The target was the DUF721 domain-containing protein from Saezia sanguinis, and the binder was a nanobody, with each chain numbered sequentially from its first residue.

Target sequence: MKSRHPGARTVQQVLDQSPALTQLTARLQLSKQCLQAVLPLIAPAMRKAVHAGPVEFSTDTTPASGGETAAAPHAYWVLLADNAAVAAKLRQLQPLMLQSLGKTGISLQEIRIQVVPPTT
Starting nanobody sequence: QVQLQESGGGLVQPGGSLRLSCAASGSVSLIAIMGWYRQVPGKERELVATIKDDGKTNFADSARGRFTISRGNAKNTVYLQMNNLKPEDTAVYYCWSISIESPLGNTWGQGTQVTVSS

Every structure and every effect on binding described here was computed, coming from a structure prediction model's own scoring of the interface, and none was measured.

The first trial made one mutation, I31N, in the binder's first loop, CDR1. The variant was predicted to bind about as well as the starting design, which therefore stayed the incumbent. In the starting design, the backbone of binder Ile31 hydrogen-bonded to target Gln23, while its greasy side chain made no listed contact. With Asn31 that hydrogen bond was gone and nothing steady replaced it. Elsewhere, binder Leu30 now packed against target Thr22, and binder Leu104 against target Phe57 and Ala75, while binder Ile100 lost its packing on target Arg27. These gains and losses may have roughly cancelled.

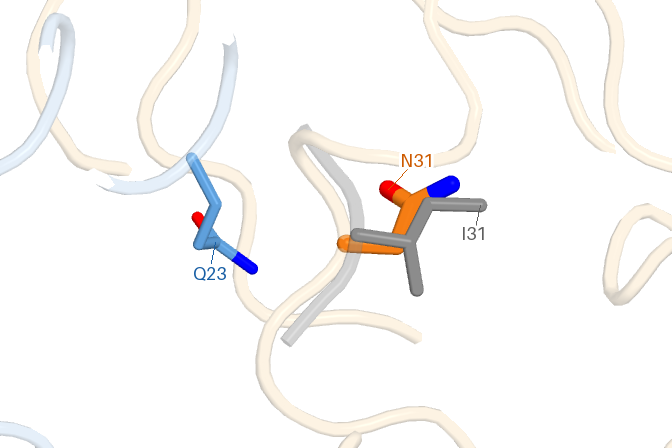
Close-up of I31N, with the old side chain in gray, the new one in orange and target Gln23 in blue. Only one of the repeated predictions is pictured each time, with dashes for its possible hydrogen bonds; the description keeps to bonds found in a majority of the models.

The next trial, S29T, also fell in CDR1. It was predicted to bind about equally well, and the incumbent was kept. Binder Ser29 had used its backbone to hydrogen-bond to target Gln23, and Thr29 did the same. The mutation added only a methyl group to a side chain that was not making the contact, which probably explains why so little changed.

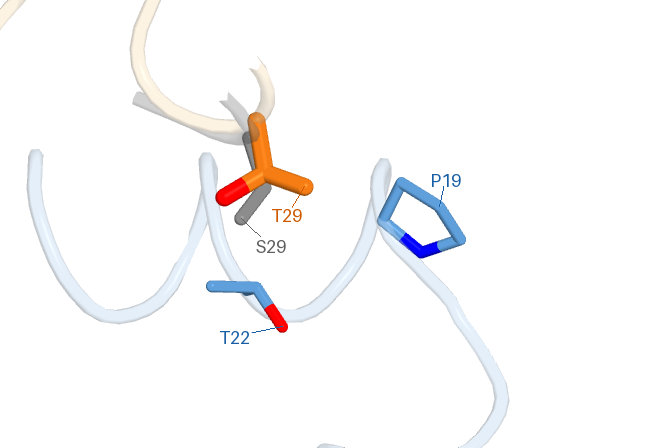
Close-up of S29T, with the old side chain in gray, the new one in orange and target Pro19 and Thr22 in blue.

L30Y+I33F+K52R came next, two mutations in CDR1 and one in CDR2. The triple variant was predicted to bind far worse, so the incumbent did not change. Before the mutations, binder Leu30 grazed target Thr22, Gln23 and Ala26. Binder Ile33 packed on target Phe57 and Thr59. The side chain of binder Lys52 hydrogen-bonded to the backbone of Phe57 and lay against Thr59. The model gave no trustworthy placement for the variant, so its new contacts could not be read. All three replacements were bulkier or differently shaped, but the trial could not say which of them did the damage.

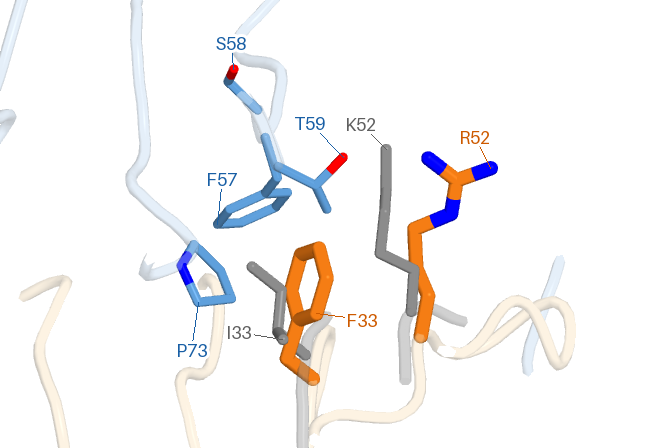
Close-up of I33F and K52R, with the old side chains in gray, the new ones in orange and target Phe57, Ser58, Thr59 and Pro73 in blue.

I33T was then tried alone. It was predicted to bind far worse, and the incumbent stood. Binder Ile33 sat in CDR1 with its side chain against target Phe57 and Thr59. Threonine is smaller and more polar, so a likely reason is that it gave up greasy surface that had been resting on the aromatic ring of Phe57. The variant's pose was too uncertain to show what, if anything, took that surface's place.

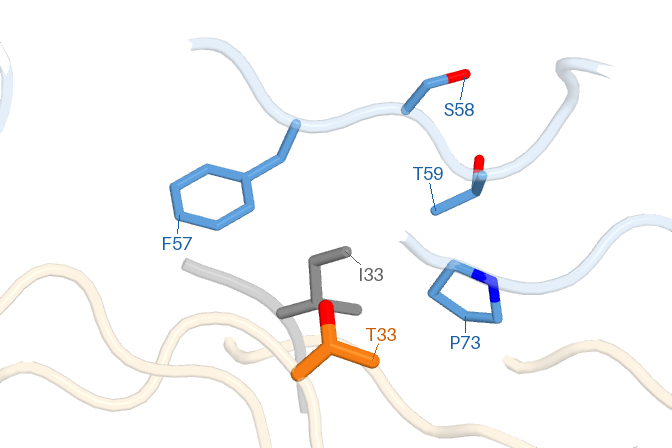
Close-up of I33T, with the old side chain in gray, the new one in orange and target Phe57, Ser58, Thr59 and Pro73 in blue.

L30G, again in CDR1, was predicted to bind far worse, leaving the incumbent in place. Binder Leu30 had made only light contact with target Thr22, Gln23 and Ala26, so the size of the drop was more than those contacts would suggest. Glycine has no side chain and makes a backbone more flexible, and a loosened loop may have contributed. With no dependable pose for the variant, that remained a guess.

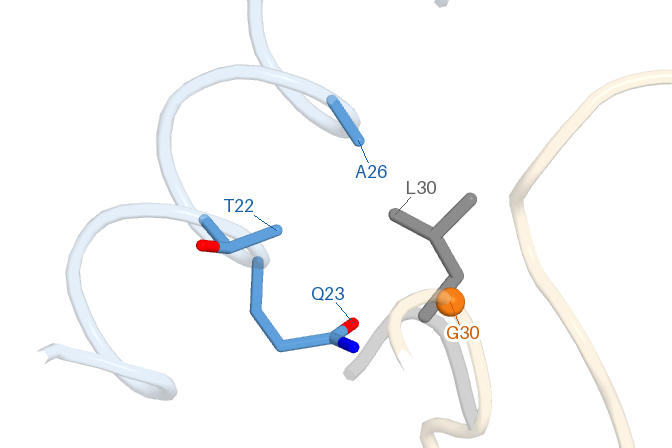
Close-up of L30G, with the old side chain in gray, the new one in orange and target Thr22, Gln23 and Ala26 in blue.

The next variant carried S29E+D53Q+S99I, one mutation in each of the three binding loops. It was predicted to bind about as well as the incumbent, which was retained. Glu29 kept the backbone hydrogen bond to target Gln23 and added packing on target Pro19 and Thr22. Binder Asp53 had hydrogen-bonded to Gln23, packed on it and formed a salt bridge with target Arg27; Gln53, which carries no charge, did little more than graze Gln23. Binder Ser99 had lightly touched target Phe57, and Ile99 held no lasting contact. Binder Ser102 gained a hydrogen bond to target Gln33. The new contacts may have offset the lost salt bridge, though the three mutations could not be separated.

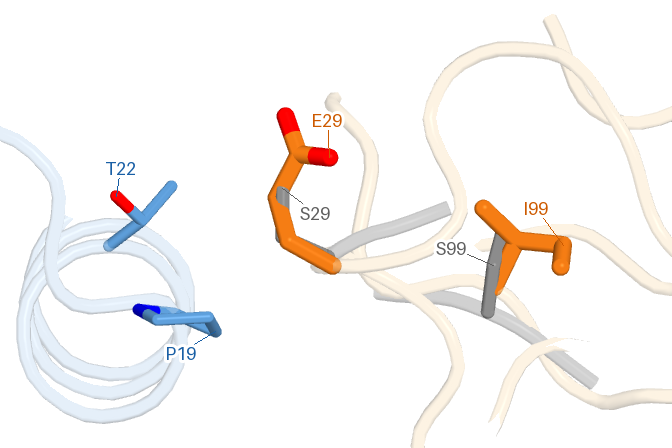
Close-up of S29E and S99I, with the old side chains in gray, the new ones in orange and target Pro19 and Thr22 in blue.

G105I changed a residue in CDR3, the binder's third loop. This variant was predicted to bind better and became the new incumbent. Neither Gly105 nor Ile105 held a steady contact with the target, so the benefit did not come from a direct touch. The differences appeared next door: binder Pro103 now packed on target Leu30 and Ile106, and binder Leu104 on target Phe57. A bulkier residue at 105 may have helped hold the loop in a shape that presented its neighbors well.

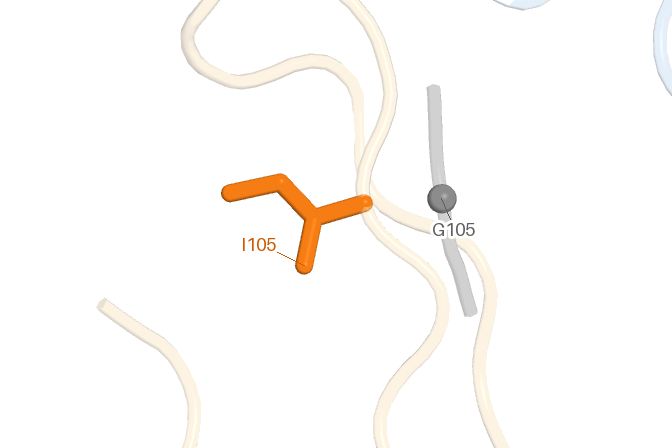
Close-up of G105I, with the old residue in gray and the new side chain in orange, and no target residue near enough to be drawn.

On this new background, I33T+T50D+P103A was tried, and it was predicted to bind far worse. The incumbent with Ile105 was kept. Binder Ile33 had packed on target Phe57 and Thr59, binder Thr50 in CDR2 on target Thr59 and Pro73, and binder Pro103 on target Leu30, Gly105 and Ile106. No reliable pose came back for the variant. I33T had already been predicted to do similar harm by itself on the starting design, so it may have been enough here too, but the shares of T50D and P103A stayed unknown.

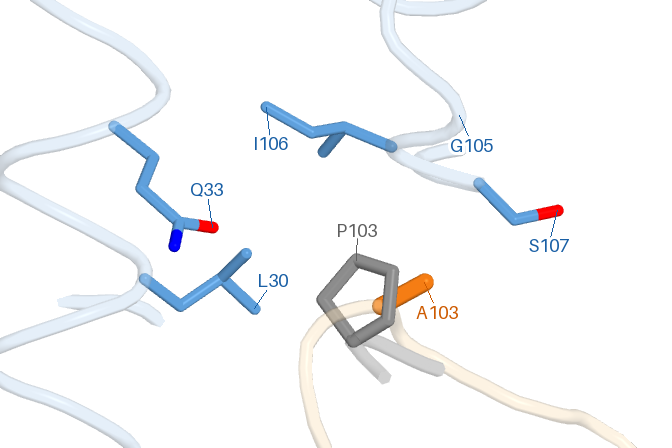
Close-up of P103A, with the old side chain in gray, the new one in orange and target Leu30, Gln33, Gly105, Ile106 and Ser107 in blue.

T50V+F59L+L104Y was predicted to bind worse, and the incumbent held. Binder Leu104, in CDR3, had packed on target Leu30, Phe57, Ala75 and Leu108; Tyr104 kept none of that steadily. Val50 still lay on target Pro73 but no longer on Thr59. Leu59 only brushed target Thr61, where the backbone of binder Phe59 had hydrogen-bonded. Binder Leu47 and Asn58 picked up packing on Thr61, while binder Ile33 and Asn58 let go of Thr59 and binder Pro103 let go of target Leu30. The broad loss of greasy contact at 104 was the most visible change, though not proof of the cause.

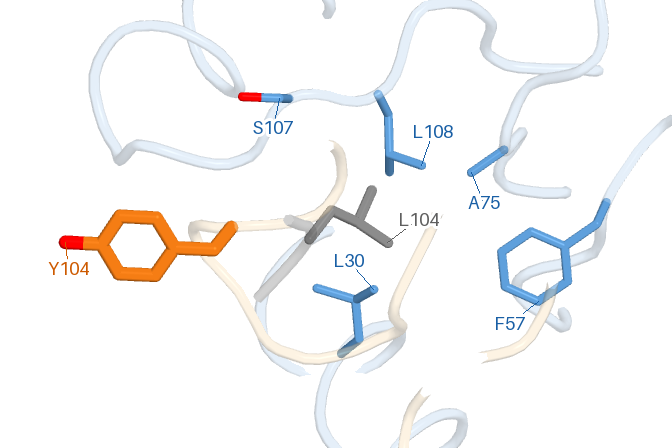
Close-up of L104Y, with the old side chain in gray, the new one in orange and target Leu30, Phe57, Ala75, Ser107 and Leu108 in blue.

I31N was then made again, this time on the incumbent with Ile105. It was predicted to bind worse, and the incumbent was unchanged. Here the backbone hydrogen bond from binder residue 31 to target Gln23 survived, and binder Ser102 gained a hydrogen bond to target Gln33. Against that, binder Pro103 lost its packing on target Leu30. The contacts did not clearly explain the drop. The same mutation had made little difference on the starting design, so its effect depended on its surroundings.

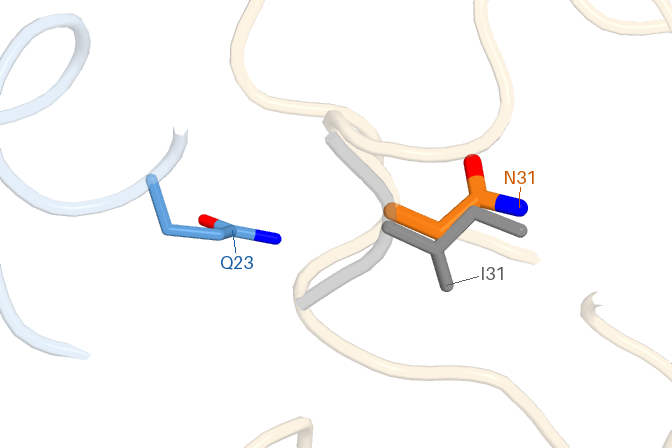
Close-up of I31N on the Ile105 background, with the old side chain in gray, the new one in orange and target Gln23 in blue.

L104Y was next tested alone. It was predicted to bind far worse, so the incumbent remained. Binder Leu104 had been packed among target Leu30, Phe57, Ala75 and Leu108, a largely greasy surrounding. Tyrosine is larger and carries a polar hydroxyl, which probably suited that setting poorly. The variant's own pose was not dependable. This result made L104Y a plausible source of the harm in the earlier triple variant, although that variant had been predicted to fall less far.

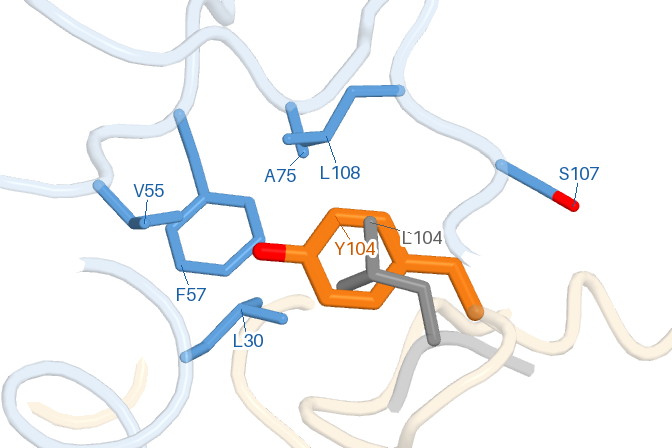
Close-up of L104Y made alone, with the old side chain in gray, the new one in orange and target Leu30, Val55, Phe57, Ala75, Ser107 and Leu108 in blue.

I31N+I33M+P103L combined two CDR1 mutations with one in CDR3. The variant was predicted to bind better and became the incumbent. The side chain of Asn31 now hydrogen-bonded to the backbone of target Gln23, packed on that residue and hydrogen-bonded to target Arg27. Met33 kept hold of target Phe57 and reached Pro73 and His74, giving up Thr59. Leu103 kept its packing on target Gly105 and Ile106, lost target Leu30, and gained a backbone-to-backbone hydrogen bond with Ser107. Binder Leu30 also packed on Gln23, and binder Lys52 and Asp53 on Phe57. On the other side, binder Ser29 lost its contacts with Pro19 and Gln23, and binder Ala32 its packing on Phe57. The added polar and greasy contacts together fit the gain, but no single mutation could be given the credit. I31N alone had been predicted to hurt on the previous incumbent.

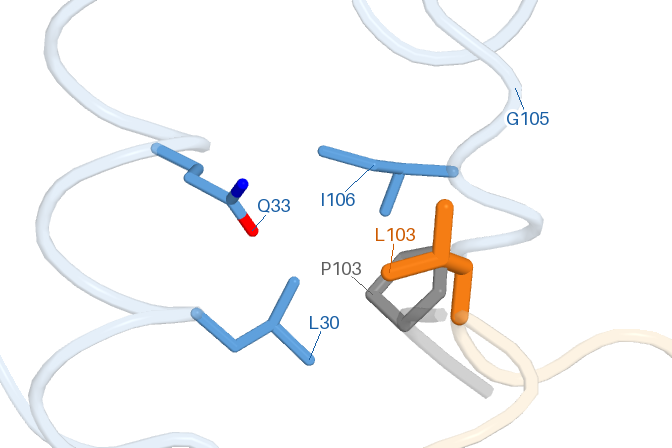
Close-up of P103L, with the old side chain in gray, the new one in orange and target Leu30, Gln33, Gly105 and Ile106 in blue.

N31Q+E101N+N106S was predicted to bind worse, and the incumbent stayed. Gln31 kept the hydrogen bond to the backbone of target Gln23 and its packing there, but lost the one to target Arg27. Binder Glu101 had skimmed target Ala26, and binder Asn106 had skimmed Ser107 and Gln109; their replacements held nothing steady. The backbone hydrogen bond from binder Leu30 to Gln23 also disappeared, while binder Leu104 gained packing on Phe57. The lost hydrogen bonds may have mattered, but the trial did not separate the mutations.

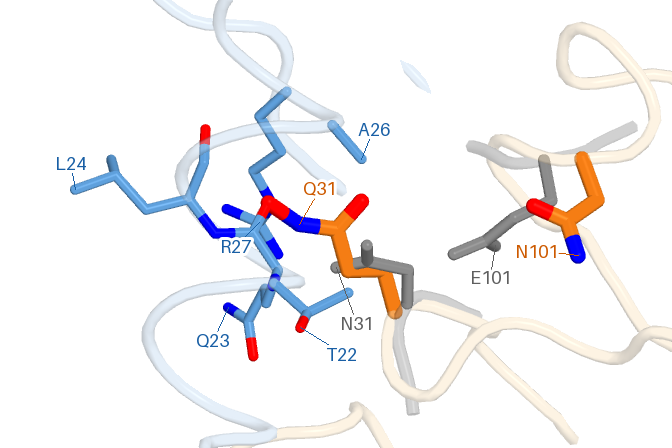
Close-up of N31Q and E101N, with the old side chains in gray, the new ones in orange and target Thr22, Gln23, Leu24, Ala26 and Arg27 in blue.

D53F+S99P+L103A was predicted to bind far worse, leaving the incumbent as it was. Phe53 packed on target Gln23 but could not keep the salt bridge that Asp53 had made with target Arg27. Pro99 lost a slight touch on Phe57. Ala103 still packed on Ile106 and kept the backbone hydrogen bond with Ser107, but no longer reached Gly105. Binder Asn31 also lost its hydrogen bond to Arg27, binder Leu30 its packing on Gln23, and binder Ile100 its packing on Val55; binder Leu104 gained Phe57. Losing a negative charge beside Arg27 and greasy bulk at 103 could both have contributed, in proportions the trial left open.

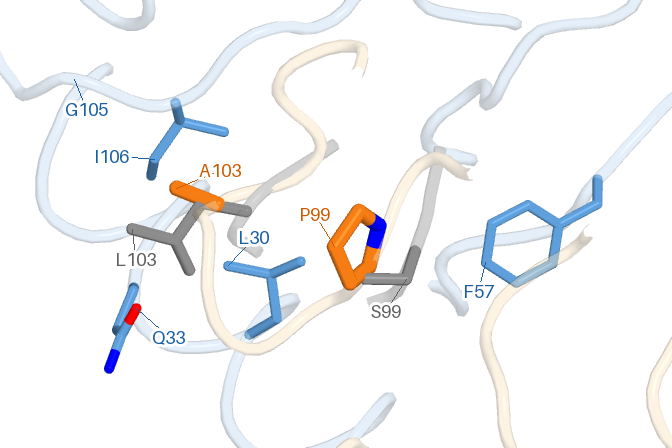
Close-up of L103A and S99P, with the old side chains in gray, the new ones in orange and target Leu30, Gln33, Phe57, Gly105 and Ile106 in blue.

A32W+L103W+N106G was predicted to bind far worse, and the incumbent was kept. Binder Ala32 had rested lightly near target Phe57, binder Leu103 had packed on Gly105 and Ile106, and binder Asn106 had just met Ser107 and Gln109. Two of the replacements were large tryptophans, which may have been too big for their places. The model offered no firm pose to test that idea or to divide the blame.

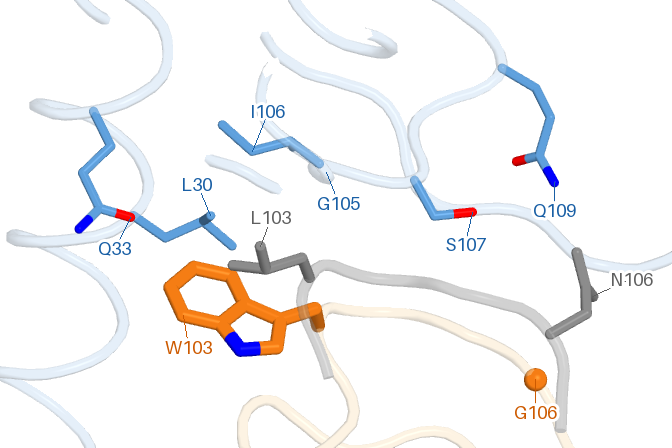
Close-up of L103W and N106G, with the old side chains in gray, the new ones in orange and target Leu30, Gln33, Gly105, Ile106, Ser107 and Gln109 in blue.

E101H+L103Y+L104N changed three CDR3 residues and was predicted to bind far worse, so the incumbent did not move. Binder Leu104 had packed on target Leu30, Val55, Ala75, Ser107 and Leu108, and binder Leu103 on Gly105 and Ile106, while binder Glu101 hardly met Ala26. Polar Asn104 was probably a poor substitute for leucine against so much greasy surface. The variant's placement was unreliable, and the other two mutations may have added to the loss.

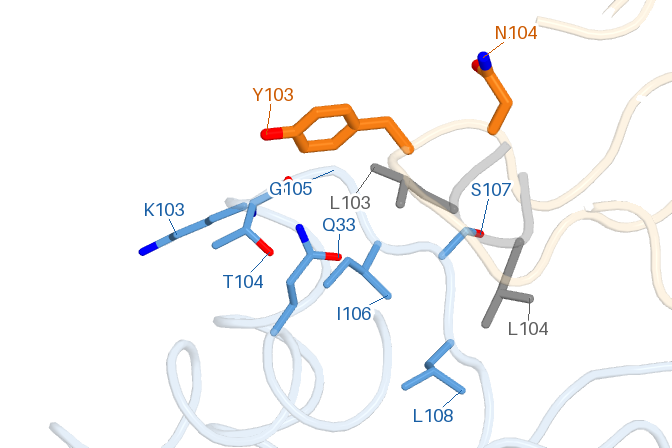
Close-up of L104N and L103Y, with the variant laid onto the earlier design's pose, the old side chains in gray, the new ones in orange and target Gln33, Lys103, Thr104, Gly105, Ile106, Ser107 and Leu108 in blue.

N31Q was then made by itself. It was predicted to bind worse, and the incumbent stayed put. Asn31 had hydrogen-bonded to the backbone of target Gln23 and to target Arg27; Gln31 held neither, nor the packing on Gln23. The backbone hydrogen bond from binder Leu30 to Gln23 was lost as well, and binder Leu104 gained packing on Phe57. Glutamine carries the same amide group on a longer chain, so the extra length was the likely problem. This mutation could also account for much of the earlier decline seen with N31Q+E101N+N106S.

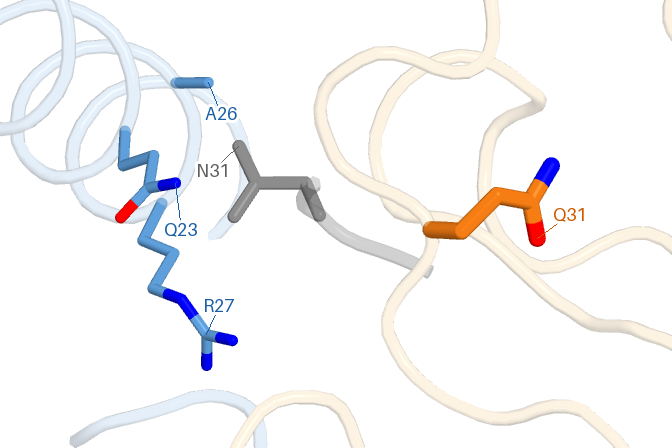
Close-up of N31Q made alone, with the old side chain in gray, the new one in orange and target Gln23, Ala26 and Arg27 in blue.

W96L, in CDR3, was predicted to bind far worse, and the incumbent was retained. Both binder Trp96 and Leu96 packed on target Pro73, so the contact was kept in name. Leucine is smaller and lacks the broad aromatic face of tryptophan, which probably left a weaker contact with the proline. Binder Leu103 also lost its packing on Ile106.

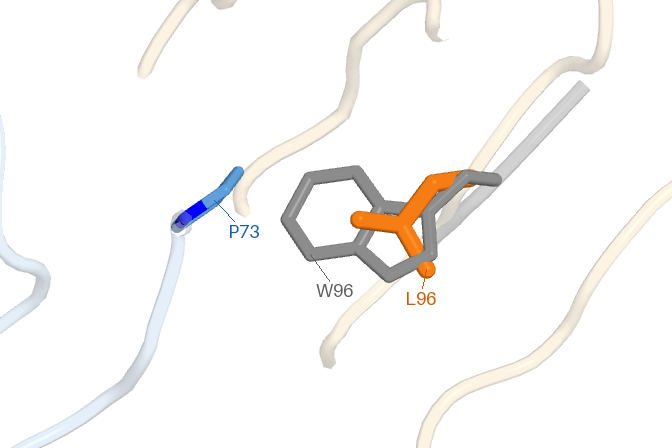
Close-up of W96L, with the old side chain in gray, the new one in orange and target Pro73 in blue.

That closed the series, and the best design was the incumbent carrying I31N, I33M, P103L and G105I. It was predicted to bind far better than the starting design, with moderate confidence in its modelled interface.

Final nanobody sequence: QVQLQESGGGLVQPGGSLRLSCAASGSVSLNAMMGWYRQVPGKERELVATIKDDGKTNFADSARGRFTISRGNAKNTVYLQMNNLKPEDTAVYYCWSISIESLLINTWGQGTQVTVSS

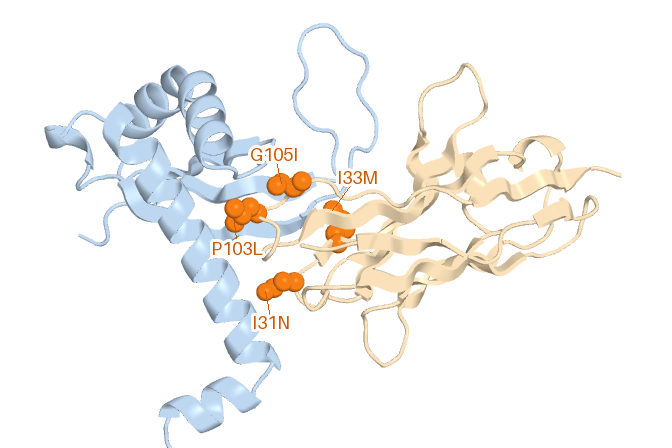
The whole final complex, with the target in pale blue, the binder in pale orange and the side chains that differ from the starting design as orange spheres.

Taken together, the predictions favored a binder that set greasy side chains against the target's Phe57, Pro73 and the stretch from Gly105 to Leu108. Position 104 wanted leucine: tyrosine alone was predicted to be far worse, and asparagine failed in company. Position 33 wanted a greasy side chain such as isoleucine or methionine, and threonine was to be avoided; phenylalanine failed only within a triple variant. Position 96 favored tryptophan over leucine against Pro73. Leucine at 30 was worth keeping, since glycine there was predicted to be very costly.

Near target Gln23 and Arg27, polar side chains had a place, but context mattered. Asn31 belonged to the best combination, yet gave no gain when introduced alone, and once it was established, the longer glutamine was predicted to be worse. Asp53 formed a salt bridge with Arg27 in the final model, but its value stayed uncertain: glutamine was tolerated in one combination, and phenylalanine appeared in one that failed badly.

In CDR3, isoleucine at 105 was favored without touching the target, a reminder that a residue can help through its neighbors. Leucine at 103 was part of the best combination, while alanine, tryptophan and tyrosine there appeared only in combinations predicted to be far worse, so caution was warranted but no single verdict was possible. Position 29 looked permissive, with threonine making little difference alone and glutamate little within a triple variant.